A tryptophan projected from a helix of the target, a nitrile hydratase sequence from Bacillales, at one side of a site made up of nonpolar helical surface and an exposed β-strand. The starting design, an 80-residue minibinder, met this site with its helix and its third strand.

Target sequence: MTTQALLQTQIINKAWEDPSFKELLLADPKAAIKEVLGVIIPEHIKLKAVEESSDELYLVIPSNPSEINLNHSQRRAKW

Starting binder: HSTLTSVARAERLPNGDVRYTALFRANFVSGSTIVMLVEDEGPDEDRNRRDFEQIAMIFRITLLRLMGADEERARRAAAQ

Modelled complex:
Amino acid sequence: MTTQALLQTQIINKAWEDPSFKELLLADPKAAIKEVLGVIIPEHIKLKAVEESSDELYLVIPSNPSEINLNHSQRRAKW
Amino acid sequence: HSTLTSVARAERLPNGDVRYTALFRANFVSGSTIVMLVEDEGPDEDRNRRDFEQIAMIFRITLLRLMGADEERARRAAAQ
């Protein structure tokens, strides 16, 4: 294993264990992925990440769960 | 313990384009929940579908890795 490859592996592993990476993912998911994986997510892709906590109580009016497409239509013929 | 659920959708738009949506819900052992929405829209071509699926998989794997790190942190704390 080369020294450079070992360093990259250590950086990636530490990122997953670092609480600040979770904060970055919530604040700017595209920047988080670029930093850890070096992958640039195209601008036209829309990303949103939010965090809920068991310690926080919110009155949420959820979308009707039956209106969420849970039949996995994207897998109907291509799996 | 932690759980990850996901659902994805492809919707054909009136102009012939397809809108792809992936929703992930990750429940962490530490008690928090992260919800991610990934969405793209473009011509109905296999390349665009495959590209979307790759990006959605990147975020799925990212969430799984974060959940694993959270579980390991909880395990180490309990062992001390």

All structures and outcomes described here were predicted by computation, and none was measured. Each trial was compared with the parent sequence, meaning the best design up to that point.

Trial 1 concerned L37->A in the binder's third strand. Predicted affinity was neither raised nor lowered. Both leucine and alanine formed a backbone hydrogen bond with target K48. Strands pair through main-chain atoms, which probably explained why the side chain could be shortened without cost. The parent sequence was retained.

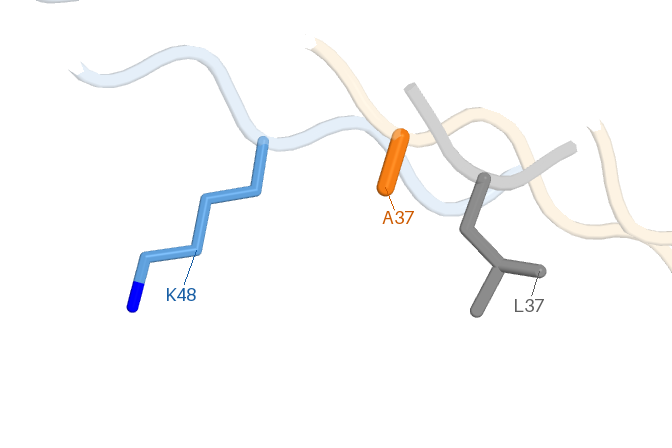
Binder L37->A beside target K48, with the old side chain in gray, the new one in orange and the target in blue. Only one of the repeated predictions is pictured each time, with dashes for its possible hydrogen bonds; only those that persist from model to model count as bonds in the text.

In trial 2, modelled binding strength for the G31->E variant seemed level with that of the parent sequence. Neither glycine nor glutamate at this third-strand position made lasting contact with the target, so the added charge had no evident partner. Glycine stayed.

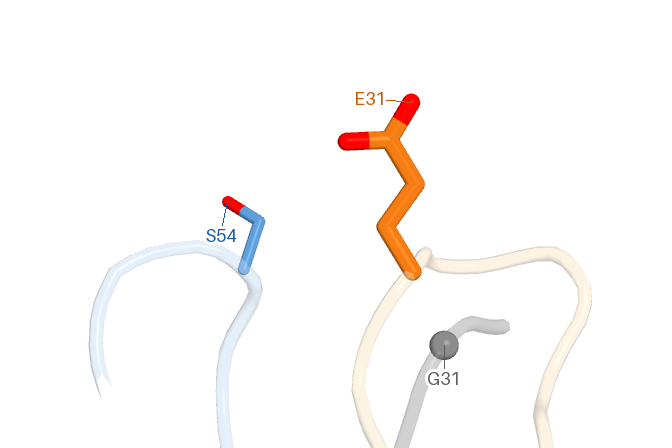
Binder G31->E, shown with target S54.

Of the parent sequence and the S6->A variant of trial 3, neither was predicted to be the better binder. Serine, in the first strand, had only grazed target H72, and alanine lost that touch. The binder shifted and its V35 came against target Y58, but the replacement was not kept.

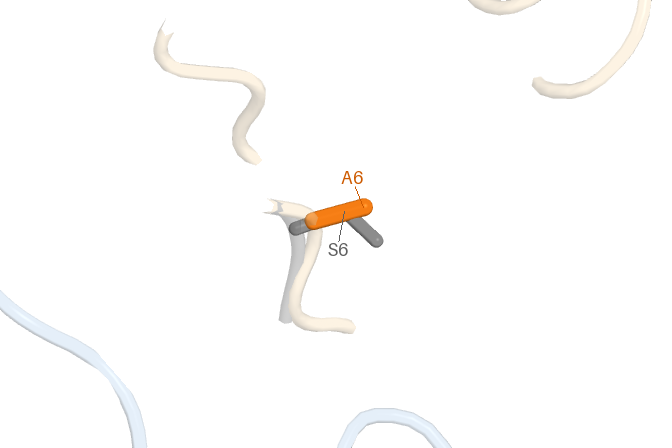
Binder S6->A, with the old binder laid onto the new pose and no target residue near enough to draw.

Trial 4 introduced L66->K into the binder's helix. Predicted affinity was sharply lowered. Leucine had rested against the aromatic rings of target W16 and F21, whereas the lysine variant could not be placed reliably on the target. The likely cause was the cost of bringing a charged group out of water onto a nonpolar patch. Leucine was retained.

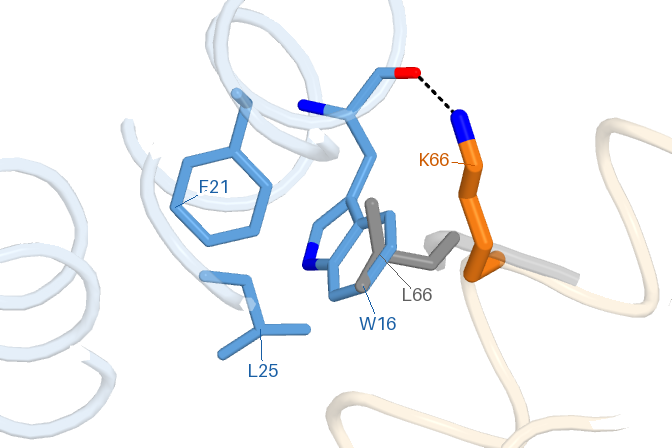
Binder L66->K with target W16, F21 and L25.

In trial 5, computed binding strength for the I55->T variant seemed higher than for the parent sequence. Isoleucine, in the helix, had contacted target I41, P42 and I45, and threonine kept I41 and I45. The binder repositioned, and its D51 now lay against target P42 and H44, with a hydrogen bond to the histidine. The smaller, more polar side chain may have let the helix sit more comfortably against this target loop. T55 was carried forward.

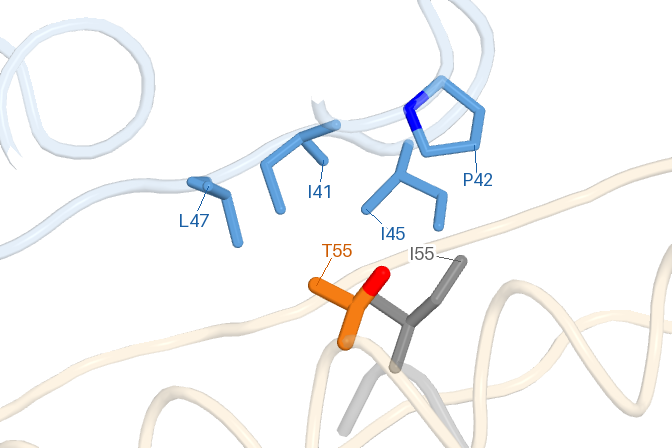
Binder I55->T with target I41, P42, I45 and L47.

Between the new parent sequence and the E41->R variant of trial 6, the predictions favored neither. Glutamate, in the third strand, had no persistent target contact, and arginine only brushed target H44 as the pose shifted. Charge appeared to matter little here, and glutamate remained.

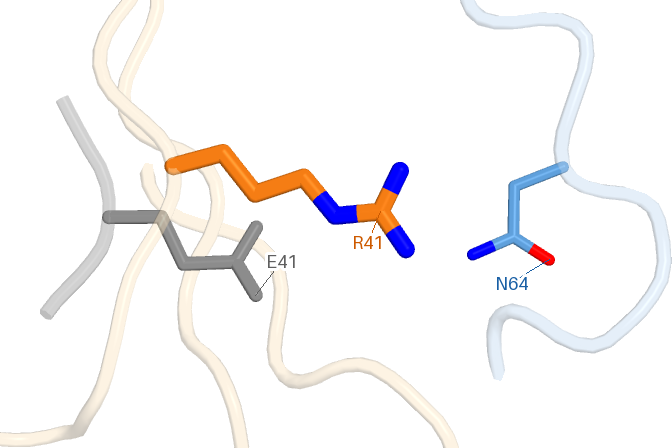
Binder E41->R, shown with target N64.

Trial 7 placed A56->M in the helix. Expected affinity was neither raised nor lowered. Methionine, despite its length, engaged the target no more steadily than alanine. Elsewhere, binder R9 gained a hydrogen bond to the backbone of target E67, without evident benefit. The parent sequence stood.

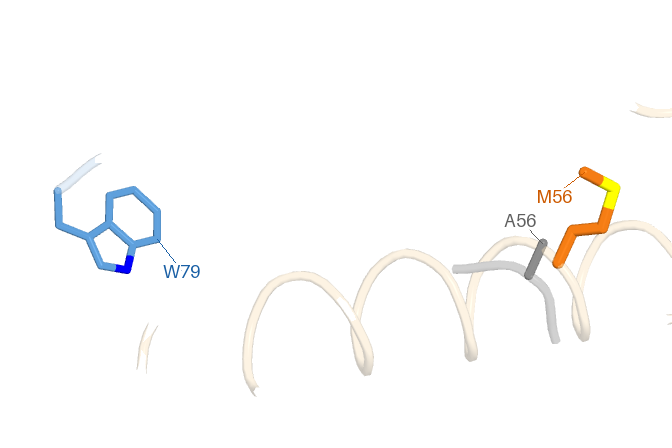
Binder A56->M, shown with target W79.

In trial 8, predicted binding strength for the L66->R variant seemed far lower than for the parent sequence. Without the leucine that lay against target W16 and F21, the binder again had no dependable placement. Arginine and lysine differ in shape but share a positive charge, so their common result suggested that this helix position needed a nonpolar side chain. Leucine stayed.

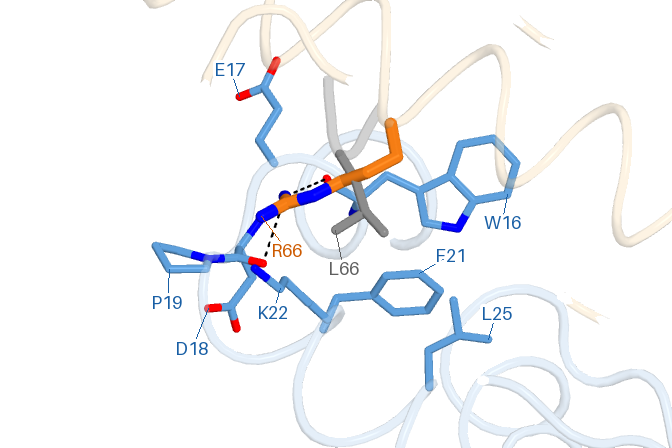
Binder L66->R among target residues including W16, E17, F21 and L25.

Of the parent sequence and the R65->G variant of trial 9, the better predicted binder was the variant. Arginine, in the helix, had leaned on target W16, while glycine only skimmed target Q8, I11 and I12. In the altered pose, binder I61 gained contact with target Q4 and L7, and binder R9 with target N64. Binder T62 left target W16, and binder A69 left target E17. Glycine usually destabilizes a helix, but removing a long side chain may have allowed a better approach to the target's first helix. G65 joined the parent sequence.

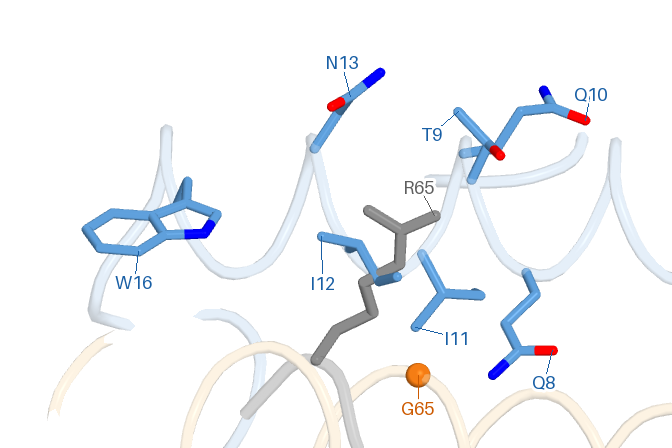
Binder R65->G with target residues including Q8, I11, I12 and W16.

Trial 10 put H1->R at the binder's amino terminus. Modelled affinity was essentially unchanged. Neither residue in this loop held a steady contact with the target, although binder M57 now reached target Q4. The replacement was set aside.

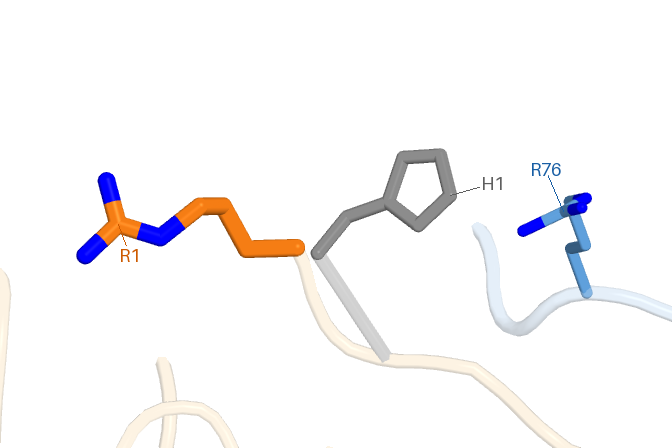
Binder H1->R, shown with target R76.

In trial 11, computed binding strength for the E72->L variant seemed higher than for the parent sequence. Both side chains at this helix position lay against target W16, but leucine presumably offered the indole ring a more suitable surface than a charged glutamate did. Binder A69 also gained contact with target A15, and binder R73 formed a hydrogen bond to the backbone of W16, while binder R9 parted from target N64. L72 was carried forward.

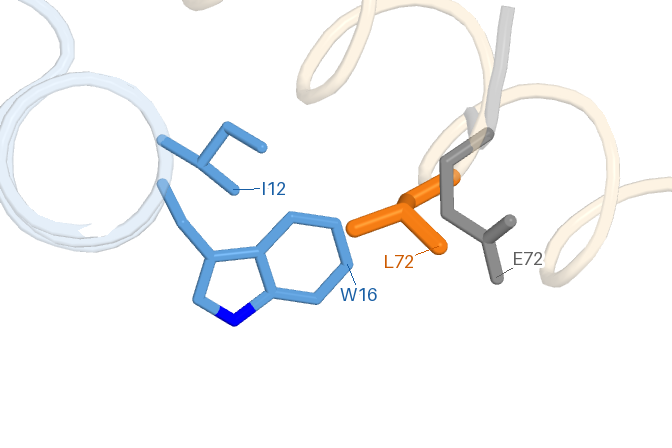
Binder E72->L with target I12 and W16.

Of the parent sequence and the A10->V variant of trial 12, neither was expected to bind better. This first-strand position had no lasting target contact with either side chain. Binder D40 settled against target H44 to no apparent advantage, and alanine remained.

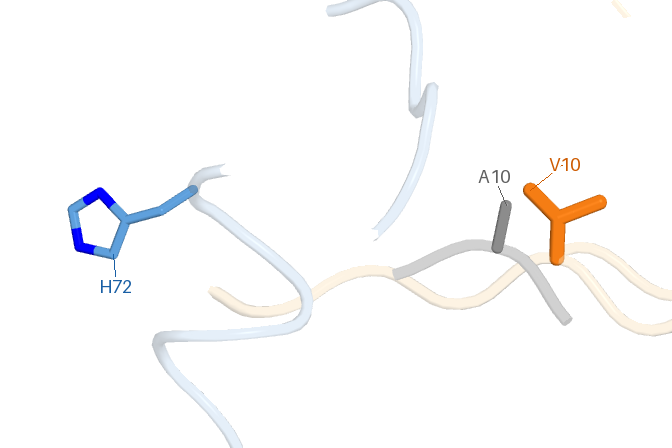
Binder A10->V, shown with target H72.

Trial 13 concerned E39->H in the third strand. Predicted affinity was neither raised nor lowered. Histidine preserved the main-chain hydrogen bond with target K46 and added some packing against that residue. As at binder position 37, the backbone pairing seemed to count for more than the side chain. Glutamate was retained.

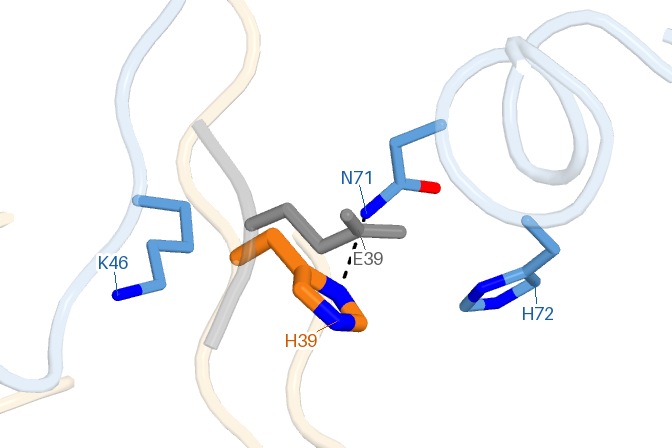
Binder E39->H with target K46, N71 and H72.

In trial 14, modelled binding strength for the F59->D variant seemed far lower than for the parent sequence. Phenylalanine had reached from the helix into a hydrophobic pocket lined by target L25, P29, I33, I41 and L47. With aspartate, no trustworthy arrangement of the complex emerged. These target side chains could offer a carboxylate nothing in exchange for its surrounding water, which probably accounted for the loss. The replacement was discarded.

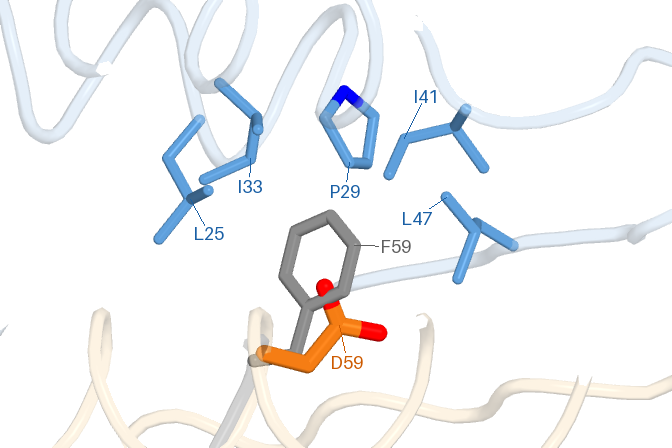
Binder F59->D laid onto the earlier design's pose, with target L25, P29, I33, I41 and L47.

Of the parent sequence and the A8->M variant of trial 15, neither emerged as the better predicted binder. Neither side chain at this first-strand position engaged the target consistently. Binder D51 stopped packing against target H44 at no evident cost, and alanine was kept.

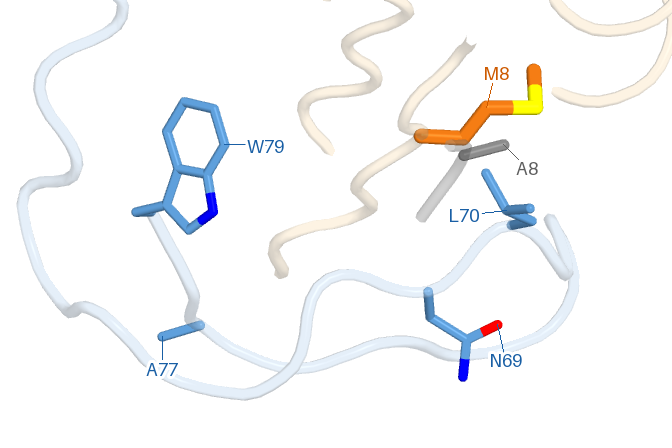
Binder A8->M, shown with target N69, L70, A77 and W79.

Trial 16 placed A10->R in the same strand. Computed affinity was neither raised nor lowered. Arginine, like alanine and valine before it, found no steady partner on the target. Binder E39 gained a hydrogen bond to target S63, and binder M57 met target Q4, but the parent sequence stood.

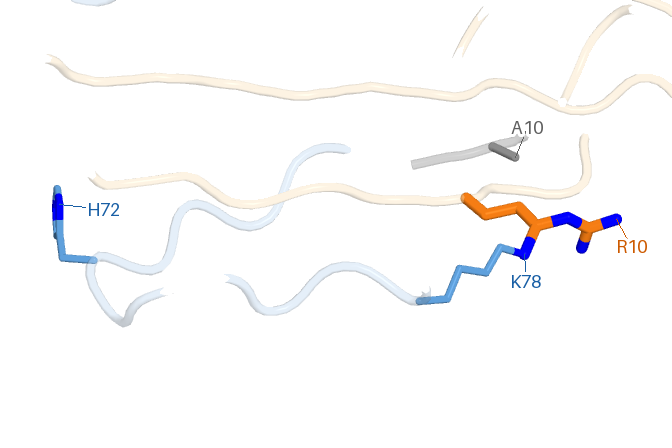
Binder A10->R, shown with target H72 and K78.

Trial 17 combined A22->I in the second strand with F59->V in the helix. Predicted binding strength for this variant seemed higher than for the parent sequence. Position 22 made no steady target contact before or after, and valine kept only target L47 from the pocket that phenylalanine had occupied. Binder M36 gained contact with target L47 and A49, while binder I34, V38 and T62 lost their contacts with target E51, L47 and I33, respectively.

Valine, unlike aspartate, kept position 59 nonpolar, and isoleucine may have altered the binder's internal packing. The contacts did not clearly explain the gain, however, and neither replacement could be credited alone. Both were carried forward.

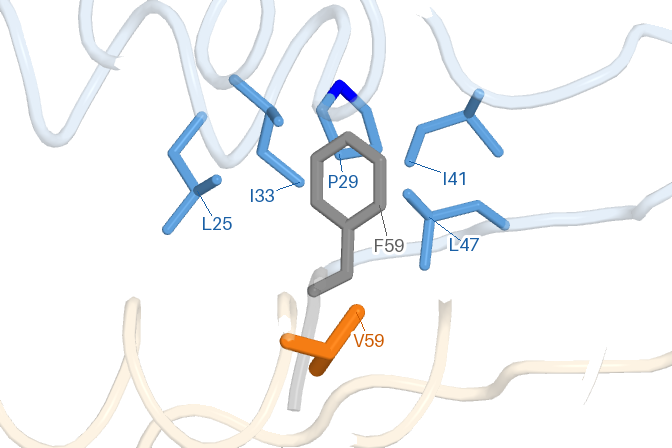
Binder F59->V with target L25, P29, I33, I41 and L47.

Trial 18 introduced L72->K into the helix. Of the two designs, the parent sequence was by far the better predicted binder. Lysine traded leucine's packing against target W16 for a salt bridge with target E17. As the pose shifted, binder T62 moved from target I11 to F21, binder A69 moved from target I12 to W16, and binder L64 left target Q8. The ion pair apparently could not repay the lost packing, and leucine was retained.

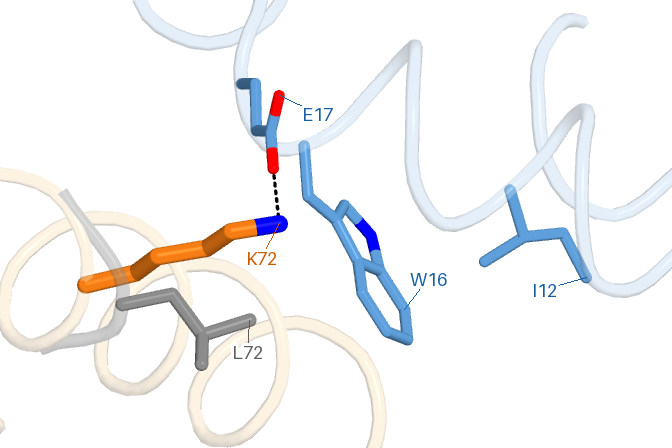
Binder L72->K with target I12, W16 and E17.

The best design overall was that of trial 17. It carried A22->I, I55->T, F59->V, R65->G and E72->L, had a confidently modelled interface, and was predicted to bind far better than the starting design.

Final binder: HSTLTSVARAERLPNGDVRYTILFRANFVSGSTIVMLVEDEGPDEDRNRRDFEQTAMIVRITLLGLMGADELRARRAAAQ

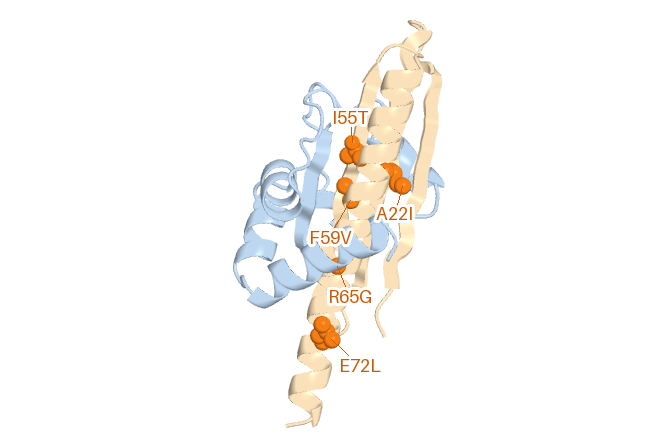
The final complex, with the target in pale blue, the binder in pale orange and the side chains that differ from the start as orange spheres.

The predictions favored a binder that paired a strand with the target's strand and laid a helix across its nonpolar surface. Binder T33, V35, L37 and E39 made backbone hydrogen bonds with target E52, V50, K48 and K46, and positions 37 and 39 tolerated the replacements tried. Alongside them, binder I34 and M36 supplied nonpolar packing, binder R25 formed a salt bridge with target E52, and binder D40 and D51 hydrogen-bonded to target H44.

Along the binder's helix, the predictions favored leucine at 66 and 72, facing target F21 and W16, and a nonpolar residue at 59, facing target L47. They preferred the smaller threonine to isoleucine at 55, and glycine to arginine at 65. Single replacements at positions without steady target contact made little difference. What the predictions most strongly disfavored was charge at binder positions 59, 66 and 72, even where it formed a salt bridge.